# Fitting a nanobody around a phenylalanine

A phenylalanine sits on a strand of glucosamine--fructose-6-phosphate aminotransferase from Pseudomonadota, and the CDR2 and CDR3 loops of our starting nanobody gather around its ring. Every structure and binding effect described here is predicted by computation, and none has been measured.

Target sequence: MSEKFPMILLPASVGAWGADAFSSTLKAELERLRSDVLPIAHAVGAGNRLDDSDLGIIVNEVRSDESRIYARVGVFFAEIIDCVTCGGGSGMRDEAYCELSVTIDRATGEAGFVPL

Starting nanobody: QVQLVESGGGLVQAGGSLRLSCAASGRTSKIRAMGWFRQAPGKEREFVAAIIRLIGETYYADSVKGRFTISRDNAKNTVYLQMNSLKPEDTAVYYCAASTEYTDELDLESKYAYWGQGTQVTVSS

Modelled complex:
């Protein structure tokens, strides 16, 4: 595990804080990041592959304090179950889901993600 | 395509109960949520209830909370609306709808790609 996390910024979401469009803005920004950034691999079964090509985000809860925005988000994606008896390379696609805690610095837009 | 077929409508006395069903067929794997809307004569169609297929999260209009319950049977691609403590103002055509989007804005008609023909519910006083 790296001691240093890549800095991820959510500038559109920070800019939308306090507006009606905040949740839809956060959803869109997170969907663009996909599994390269979002820590969702733990929701995939052992030996299965993660498929984030149709990833969806639902913003469940949002709160803030003076310095940070906190969001609980649901992440919908897929896993590919390789089928030894299927005789091919495609495997079976199954729906996957997990929740993340998102923390956003209101001054900088820096974001952190914690699996729930 | 997806087809939605409602059933279970009818005439019931105030205070009574009805259970609506909506069966989905066709390419149902893309359905992310299903819901119910209703339209009374001379009024705009309004949201009643919705459920996210995968996780079972439910949403209700304030006017029906505590009286109506939406549920799903994913194996049958079917959702149900249990309507209790019915009032004359619940009289409407009830429409089943299906969304292909992951969203919590399930009270918006624009989020639903597929619609049933509707079933009449009439509540007499």
């Amino acid at each position: 595990m790296s001691e240093k996390f890549p800095m991820i910024l959510l500038p559109a979401s920070v800019g939308a804080w306090g507006a009606d469009a905040f949740s839809s803005t956060l959803k869109a920004e997170l969907e663009r990041l996909r599994s390269d950034v979002l820590p969702i691999a733990h929701a995939v079964g052992a030996g299965n592959r993660l498929d984030d090509s149709d990833l969806g985000i639902i913003v469940n809860e949002v709160r803030s304090d003076e310095s940070r925005i906190y969001a609980r988000v649901g992440v919908f994606f897929a896993e590919i179950i390789d089928c030894v008896t299927c005789g091919g390379g495609s495997g079976m696609r199954d729906e996957a889901y997990c929740e993340l805690s998102v923390t956003i610095d209101r001054a900088t837009g820096e974001a952190g993600f914690v699996p729930l | 395509q997806v087809q939605l077929v409602e059933s279970g409508g009818g005439l019931v006395q105030a205070g009574g109960s009805l259970r609506l069903s909506c069966a989905a067929s066709g390419r149902t794997s893309k359905i992310r949520a299903m819901g119910w809307f209703r339209q009374a004569p001379g009024k705009e169609r309004e949201f009643v209830a919705a459920i996210i297929r995968l996780i079972g999260e439910t949403y209700y209009a304030d006017s029906v909370k505590g009286r109506f319950t939406i549920s799903r049977d994913n194996a049958k691609n079917t959702v149900y609306l249990q309507m209790n403590s019915l009032k004359p103002e619940d009289t409407a055509v009830y429409y089943c709808a299906a969304s292909t989007e992951y969203t919590d804005e399930l009270d918006l008609e624009s989020k639903y790609a597929y619609w049933g023909q509707g079933t009449q519910v009439t509540v007499s006083s």

That phenylalanine is target F76, and binder residues I52, L54, I55 and Y102 all lean on it. Nearby, binder R32 and R53 form salt bridges with target D54 and E95, respectively. Numbering runs sequentially along each chain, with no antibody scheme applied. Each round mutates the working design, meaning the best nanobody so far.

## The edges of the contact patch

Round 1 tries R53->G + D104->Y. In CDR2, R53 pairs with target E95, while in CDR3, D104 rests against target I58. The pair seems to diminish predicted affinity sharply, and the nanobody can no longer be placed reliably. The lost charge, a floppier loop or the bulky tyrosine could each be responsible.

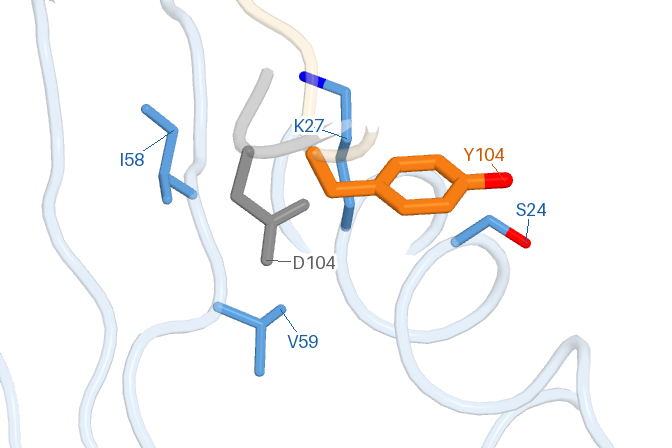
D104->Y overlaid on the earlier pose, with the old side chain in gray, the new one in orange and target S24, K27, I58 and V59 in blue. The close-ups each come from a single predicted structure, whose polar contacts are dashed; some don't hold up in repeat predictions, and the text doesn't count them.

Round 2 makes D104->A alone, again replacing the aspartate beside target I58. Introducing it into the binder raises its predicted affinity for the target. The alanine only grazes target I58 and V59, so the gain probably comes from removing a charge from a greasy spot. A104 joins the working design.

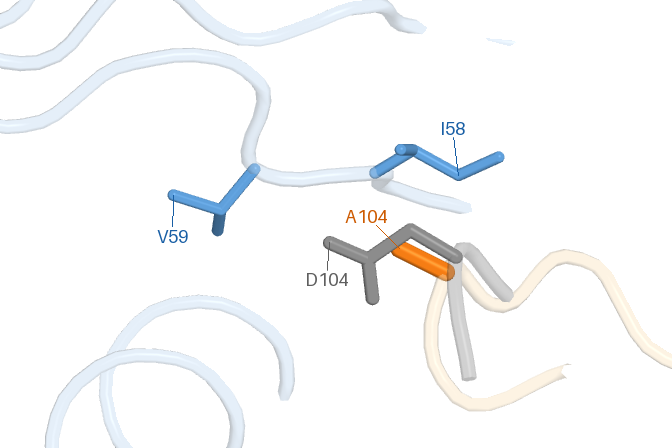
D104->A beside target I58 and V59.

## Around the ring of target F76

Round 3 combines R32->K + I55->R. R32 in CDR1 bridges to target D54, and I55 in CDR2 lies against target F76 and Y97. Basically, the pair pushes predicted binding far downward, leaving no trustworthy pose. Arginine may suit that aromatic surface poorly, or lysine may fall short of the aspartate. Neither mutation is kept.

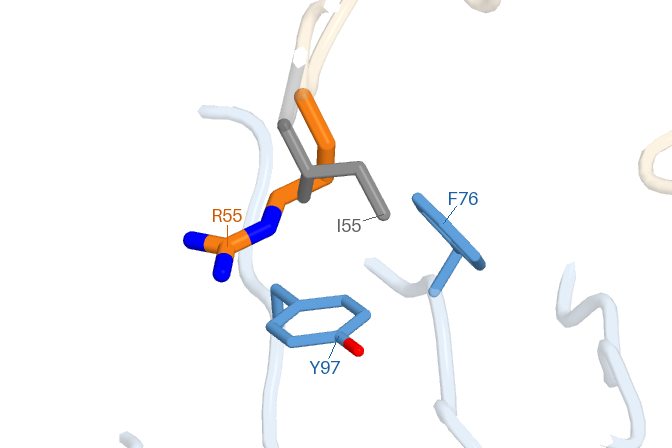
I55->R with target F76 and Y97.

Round 4 tests Y102->H in CDR3, where the tyrosine covers target G56 and F76 and its backbone hydrogen-bonds to target K27, on a helix. Checked in silico, this looks like a major downgrade. No dependable pose emerges, so contacts cannot explain the drop. Perhaps this working design has too little grip elsewhere to tolerate a smaller, more polar ring.

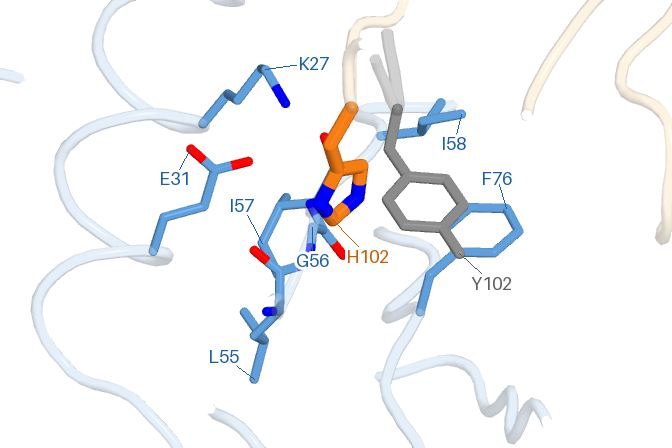
Y102->H overlaid on the earlier pose, among target residues including K27, G56, I58 and F76.

Round 5 makes L54->F, changing the CDR2 leucine that nestles against target F76 and E95. Following this mutation, predicted binding is greatly reduced, and the nanobody's position becomes uncertain. Phenylalanine is also hydrophobic, but its broad, rigid ring may not fit the same space.

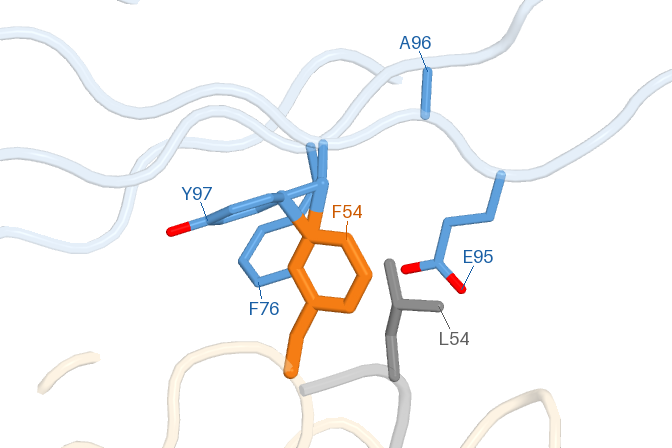
L54->F with target F76, E95, A96 and Y97.

Round 6 tries L54->A, shortening that same leucine over target F76 and E95. Upon this change, the complex is predicted to form far less readily, again without a clear arrangement. Alanine probably leaves a gap. With larger and smaller replacements both faring badly, the spot appears sensitive to size, and L54 stays.

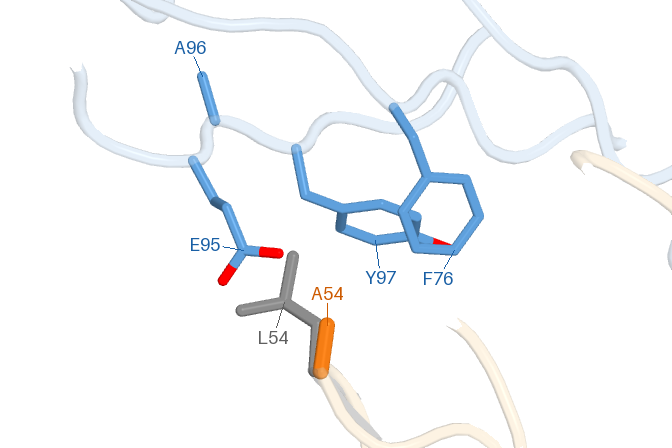
L54->A overlaid on the earlier pose, near target F76, E95, A96 and Y97.

Round 7 brings Y102->I, replacing the ring that lies on target G56 and F76. The mutation seems to diminish computed affinity severely. Isoleucine keeps the backbone bond to target K27 and touches target G56, I58 and F76, but the nanobody shifts and its R32 loses the bridge to target D54. A branched side chain may seat the loop differently from a flat ring, with costs elsewhere in the interface.

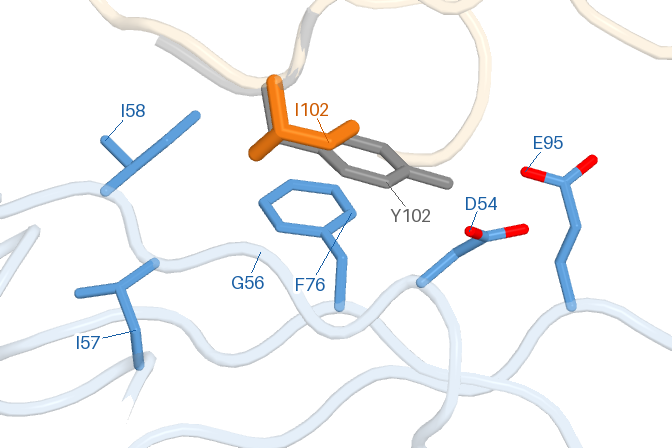
Y102->I with target D54, G56, I57, I58, F76 and E95.

Round 8 swaps isomers with I55->L, at the residue contacting target F76 and Y97. Introducing leucine lowers the binder's predicted affinity steeply, and no convincing pose remains. Size and greasiness hardly change, which suggests that isoleucine's branching close to the backbone matters here.

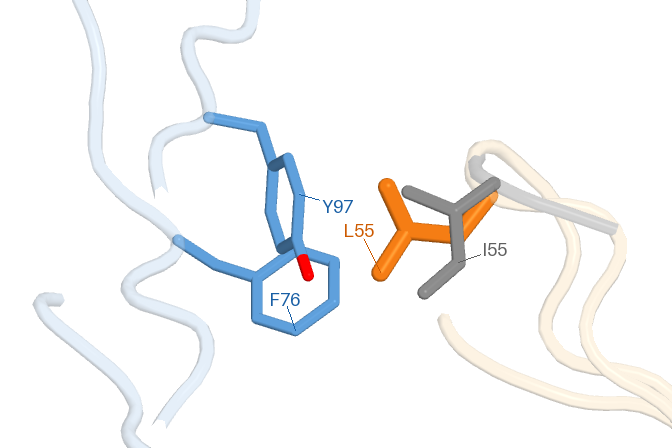
I55->L overlaid on the earlier pose, next to target F76 and Y97.

Round 9 pairs R32->K + I55->M, altering the partner of target D54 and the side chain on target F76 and Y97. Basically, these push modelled binding a long way down, and the pose is unresolved. Flexible methionine may be a poor substitute for isoleucine's shape, though the lysine's share is unknown. The working design still carries only D104->A.

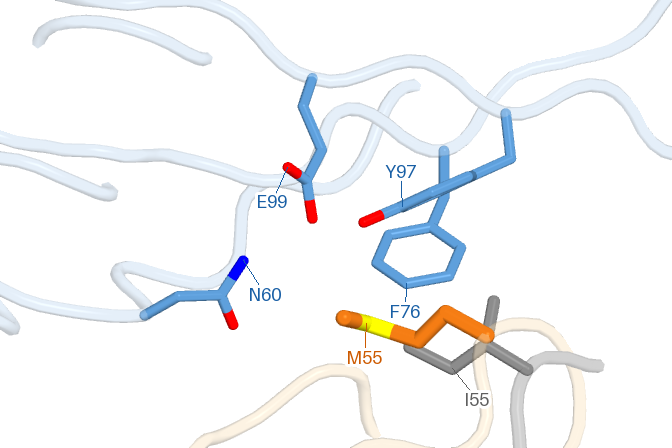
I55->M with target N60, F76, Y97 and E99.

## The rim of CDR2

Round 10 reverses a charge with E57->R, at a CDR2 glutamate that has no lasting contact with the target. Checked in silico, it looks like an upgrade. The arginine forms a salt bridge with target E99 and hydrogen-bonds to target N60 and Y97.

There are costs: it sits near the positively charged target R72, and binder R32 loses its bridge to target D54. The new links to the target's strands apparently outweigh both, and R57 enters the working design.

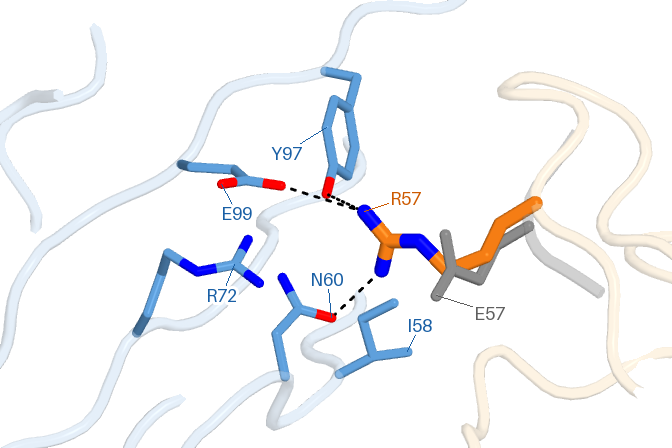
E57->R with target I58, N60, R72, Y97 and E99.

## The arginines and the CDR3 contacts

Round 11 tries R32->Y + A104->S. At this point R32 only brushes target D54 and E95, as A104 does target I58 and V59. Following these mutations, predicted binding is essentially unaltered. Y32 settles on target F76 and S104 hydrogen-bonds to the backbone of target V59, but binder I55 comes away from target F76. The gains and the loss may cancel, and the pair is set aside.

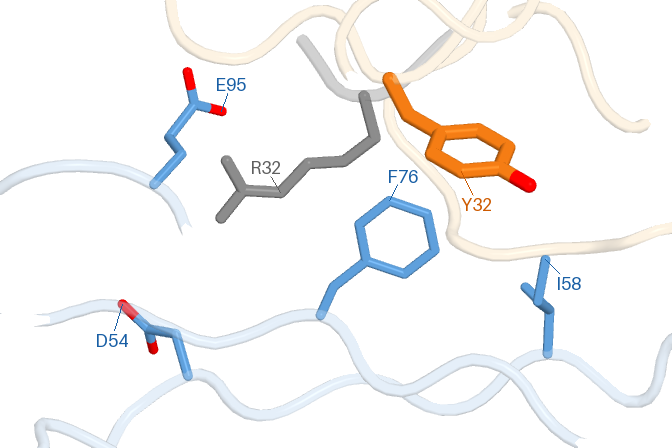
R32->Y with target D54, I58, F76 and E95.

Round 12 repeats Y102->H, now with R57 in the binder. The tyrosine still lies on target G56 and F76, its backbone bonded to target K27. Upon this mutation, the complex is expected to form about as readily. Histidine preserves those contacts, and binder R32 regains its bridge to target D54.

The working design keeps tyrosine, but the contrast with round 4 is instructive. The two backgrounds differ only at binder position 57, so the arginine there plausibly steadies the complex enough to accommodate the smaller ring.

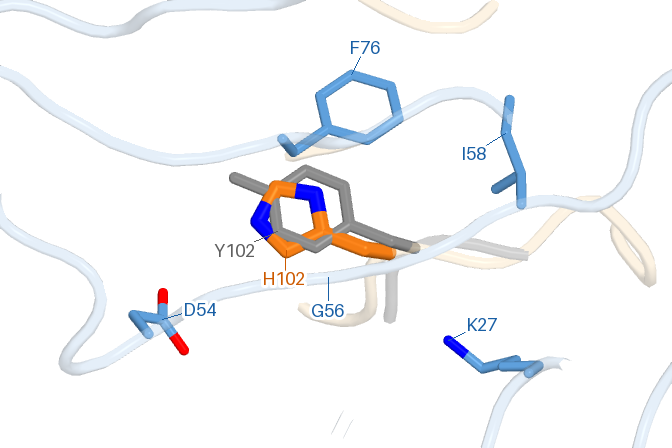
Y102->H with target K27, D54, G56, I58 and F76.

Round 13 makes R53->N + R57->E. R53 pairs with target E95, while R57 engages target N60, Y97 and E99. The combination seems to diminish predicted affinity, and neither replacement holds a stable contact. Undoing round 10 could account for the drop by itself, so the cost of losing R53 is unclear. Both arginines stay.

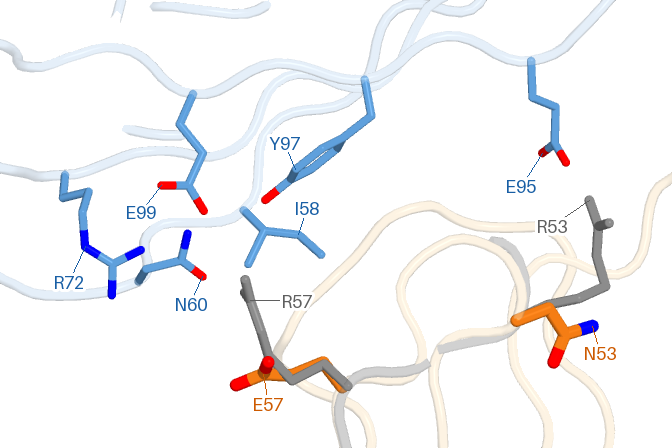
R53->N + R57->E with target I58, N60, R72, E95, Y97 and E99.

Round 14 combines Y102->H + A104->N, changing the ring over target G56 and F76 and the alanine that skims target I58 and V59. Introducing both raises the binder's predicted affinity. H102 retains the tyrosine's contacts, while N104 fits against target I58 and hydrogen-bonds to the backbone of target V59. Elsewhere, binder R32 recovers its bridge to target D54, and binder L54 reaches target A96.

Since histidine alone is neutral in round 12, asparagine likely supplies the gain, possibly in concert with it. Asparagine is about the size of the original aspartate, but is uncharged and can donate a hydrogen bond. Both mutations are carried forward.

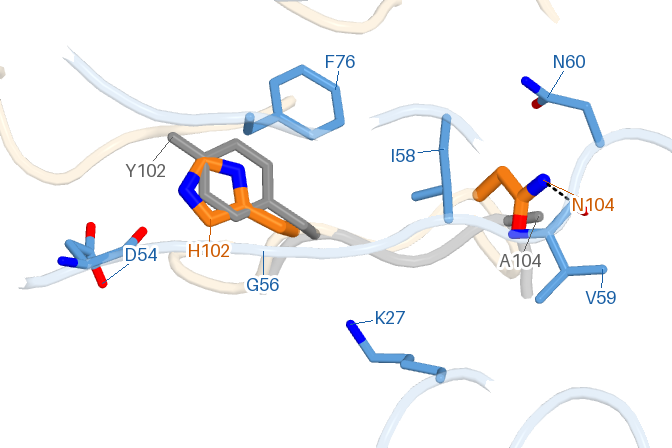
Y102->H + A104->N with target K27, D54, G56, I58, V59, N60 and F76.

## Facing target E95 and E99

Round 15 tests R57->P, at the arginine now linked to target N60 and E99. Basically, this pushes predicted binding steeply downward. Proline finds no regular partner, and binder L54 slips off target A96. Besides removing the polar contacts, its constrained backbone may reshape CDR2. R57 is retained.

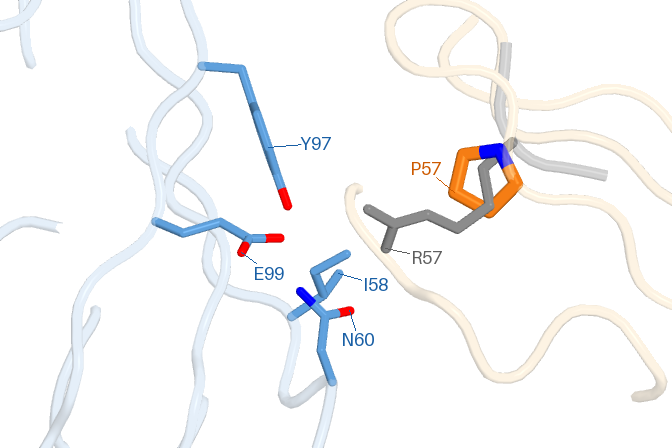
R57->P with target I58, N60, Y97 and E99.

Round 16 tries L54->E, where the leucine touches target F76, E95 and A96. Checked in silico, it looks like a large downgrade. Glutamate still lies against target F76 and E95, but that puts its negative charge beside another. Repulsion and the cost of partly burying a charge are the likely reasons.

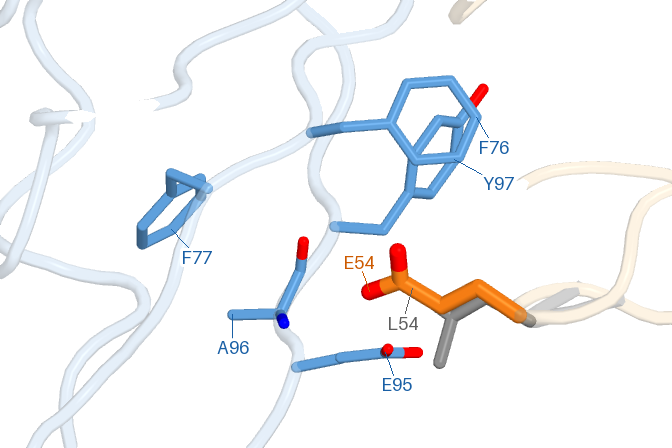
L54->E with target F76, F77, E95, A96 and Y97.

Round 17 makes R32->E + R53->Y. R32 now bridges to target D54 and E95, and R53 also pairs with target E95. Following these mutations, predicted binding is reduced. E32 brings a like charge near target E95, Y53 makes no persistent contact, and binder I55 loses touch with target F76. This acidic patch probably prefers positive partners, although the two mutations cannot be judged separately. Neither is kept.

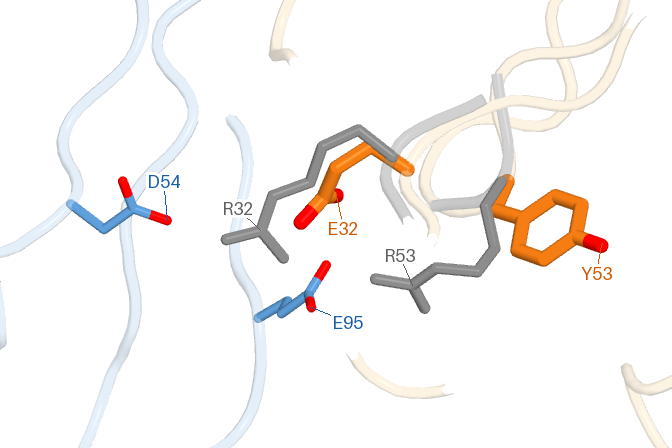
R32->E + R53->Y with target D54 and E95.

## The whole interface

The best design overall comes from round 14 and carries E57->R + Y102->H + D104->N relative to the start. Its predicted binding is far better than the starting nanobody's, and its interface is modelled with confidence.

Final nanobody: QVQLVESGGGLVQAGGSLRLSCAASGRTSKIRAMGWFRQAPGKEREFVAAIIRLIGRTYYADSVKGRFTISRDNAKNTVYLQMNSLKPEDTAVYYCAASTEHTNELDLESKYAYWGQGTQVTVSS

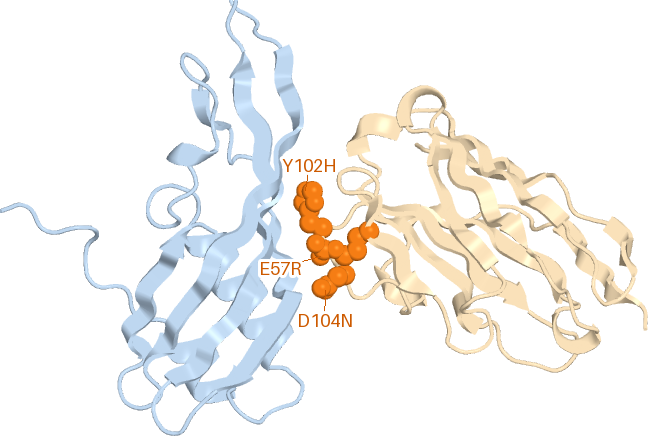
The final complex, with the target in pale blue, the binder in pale orange and the side chains that differ from the start as orange spheres.

The predictions favor a closely fitted hydrophobic core around target F76, with leucine at binder position 54 and isoleucine at 55. Binder I52 belongs to this core too, though it is never varied. Position 102 does best with a flat ring: tyrosine, or histidine when R57 is present.

Around the core, they favor polar partners matched to the target. Arginine at binder position 57 reaches target N60 and E99, and arginines at 32 and 53 complement target D54 and E95, though the evidence for those two comes only from paired mutations. At binder position 104, the preferred side chain is modest in size and uncharged, ideally an asparagine that can bond to the backbone of target V59.

The predictions argue against resizing or reshaping the core, even with swaps as mild as I55->L. They also disfavor isoleucine at binder position 102, proline at 57, and acidic side chains facing target E95 or E99.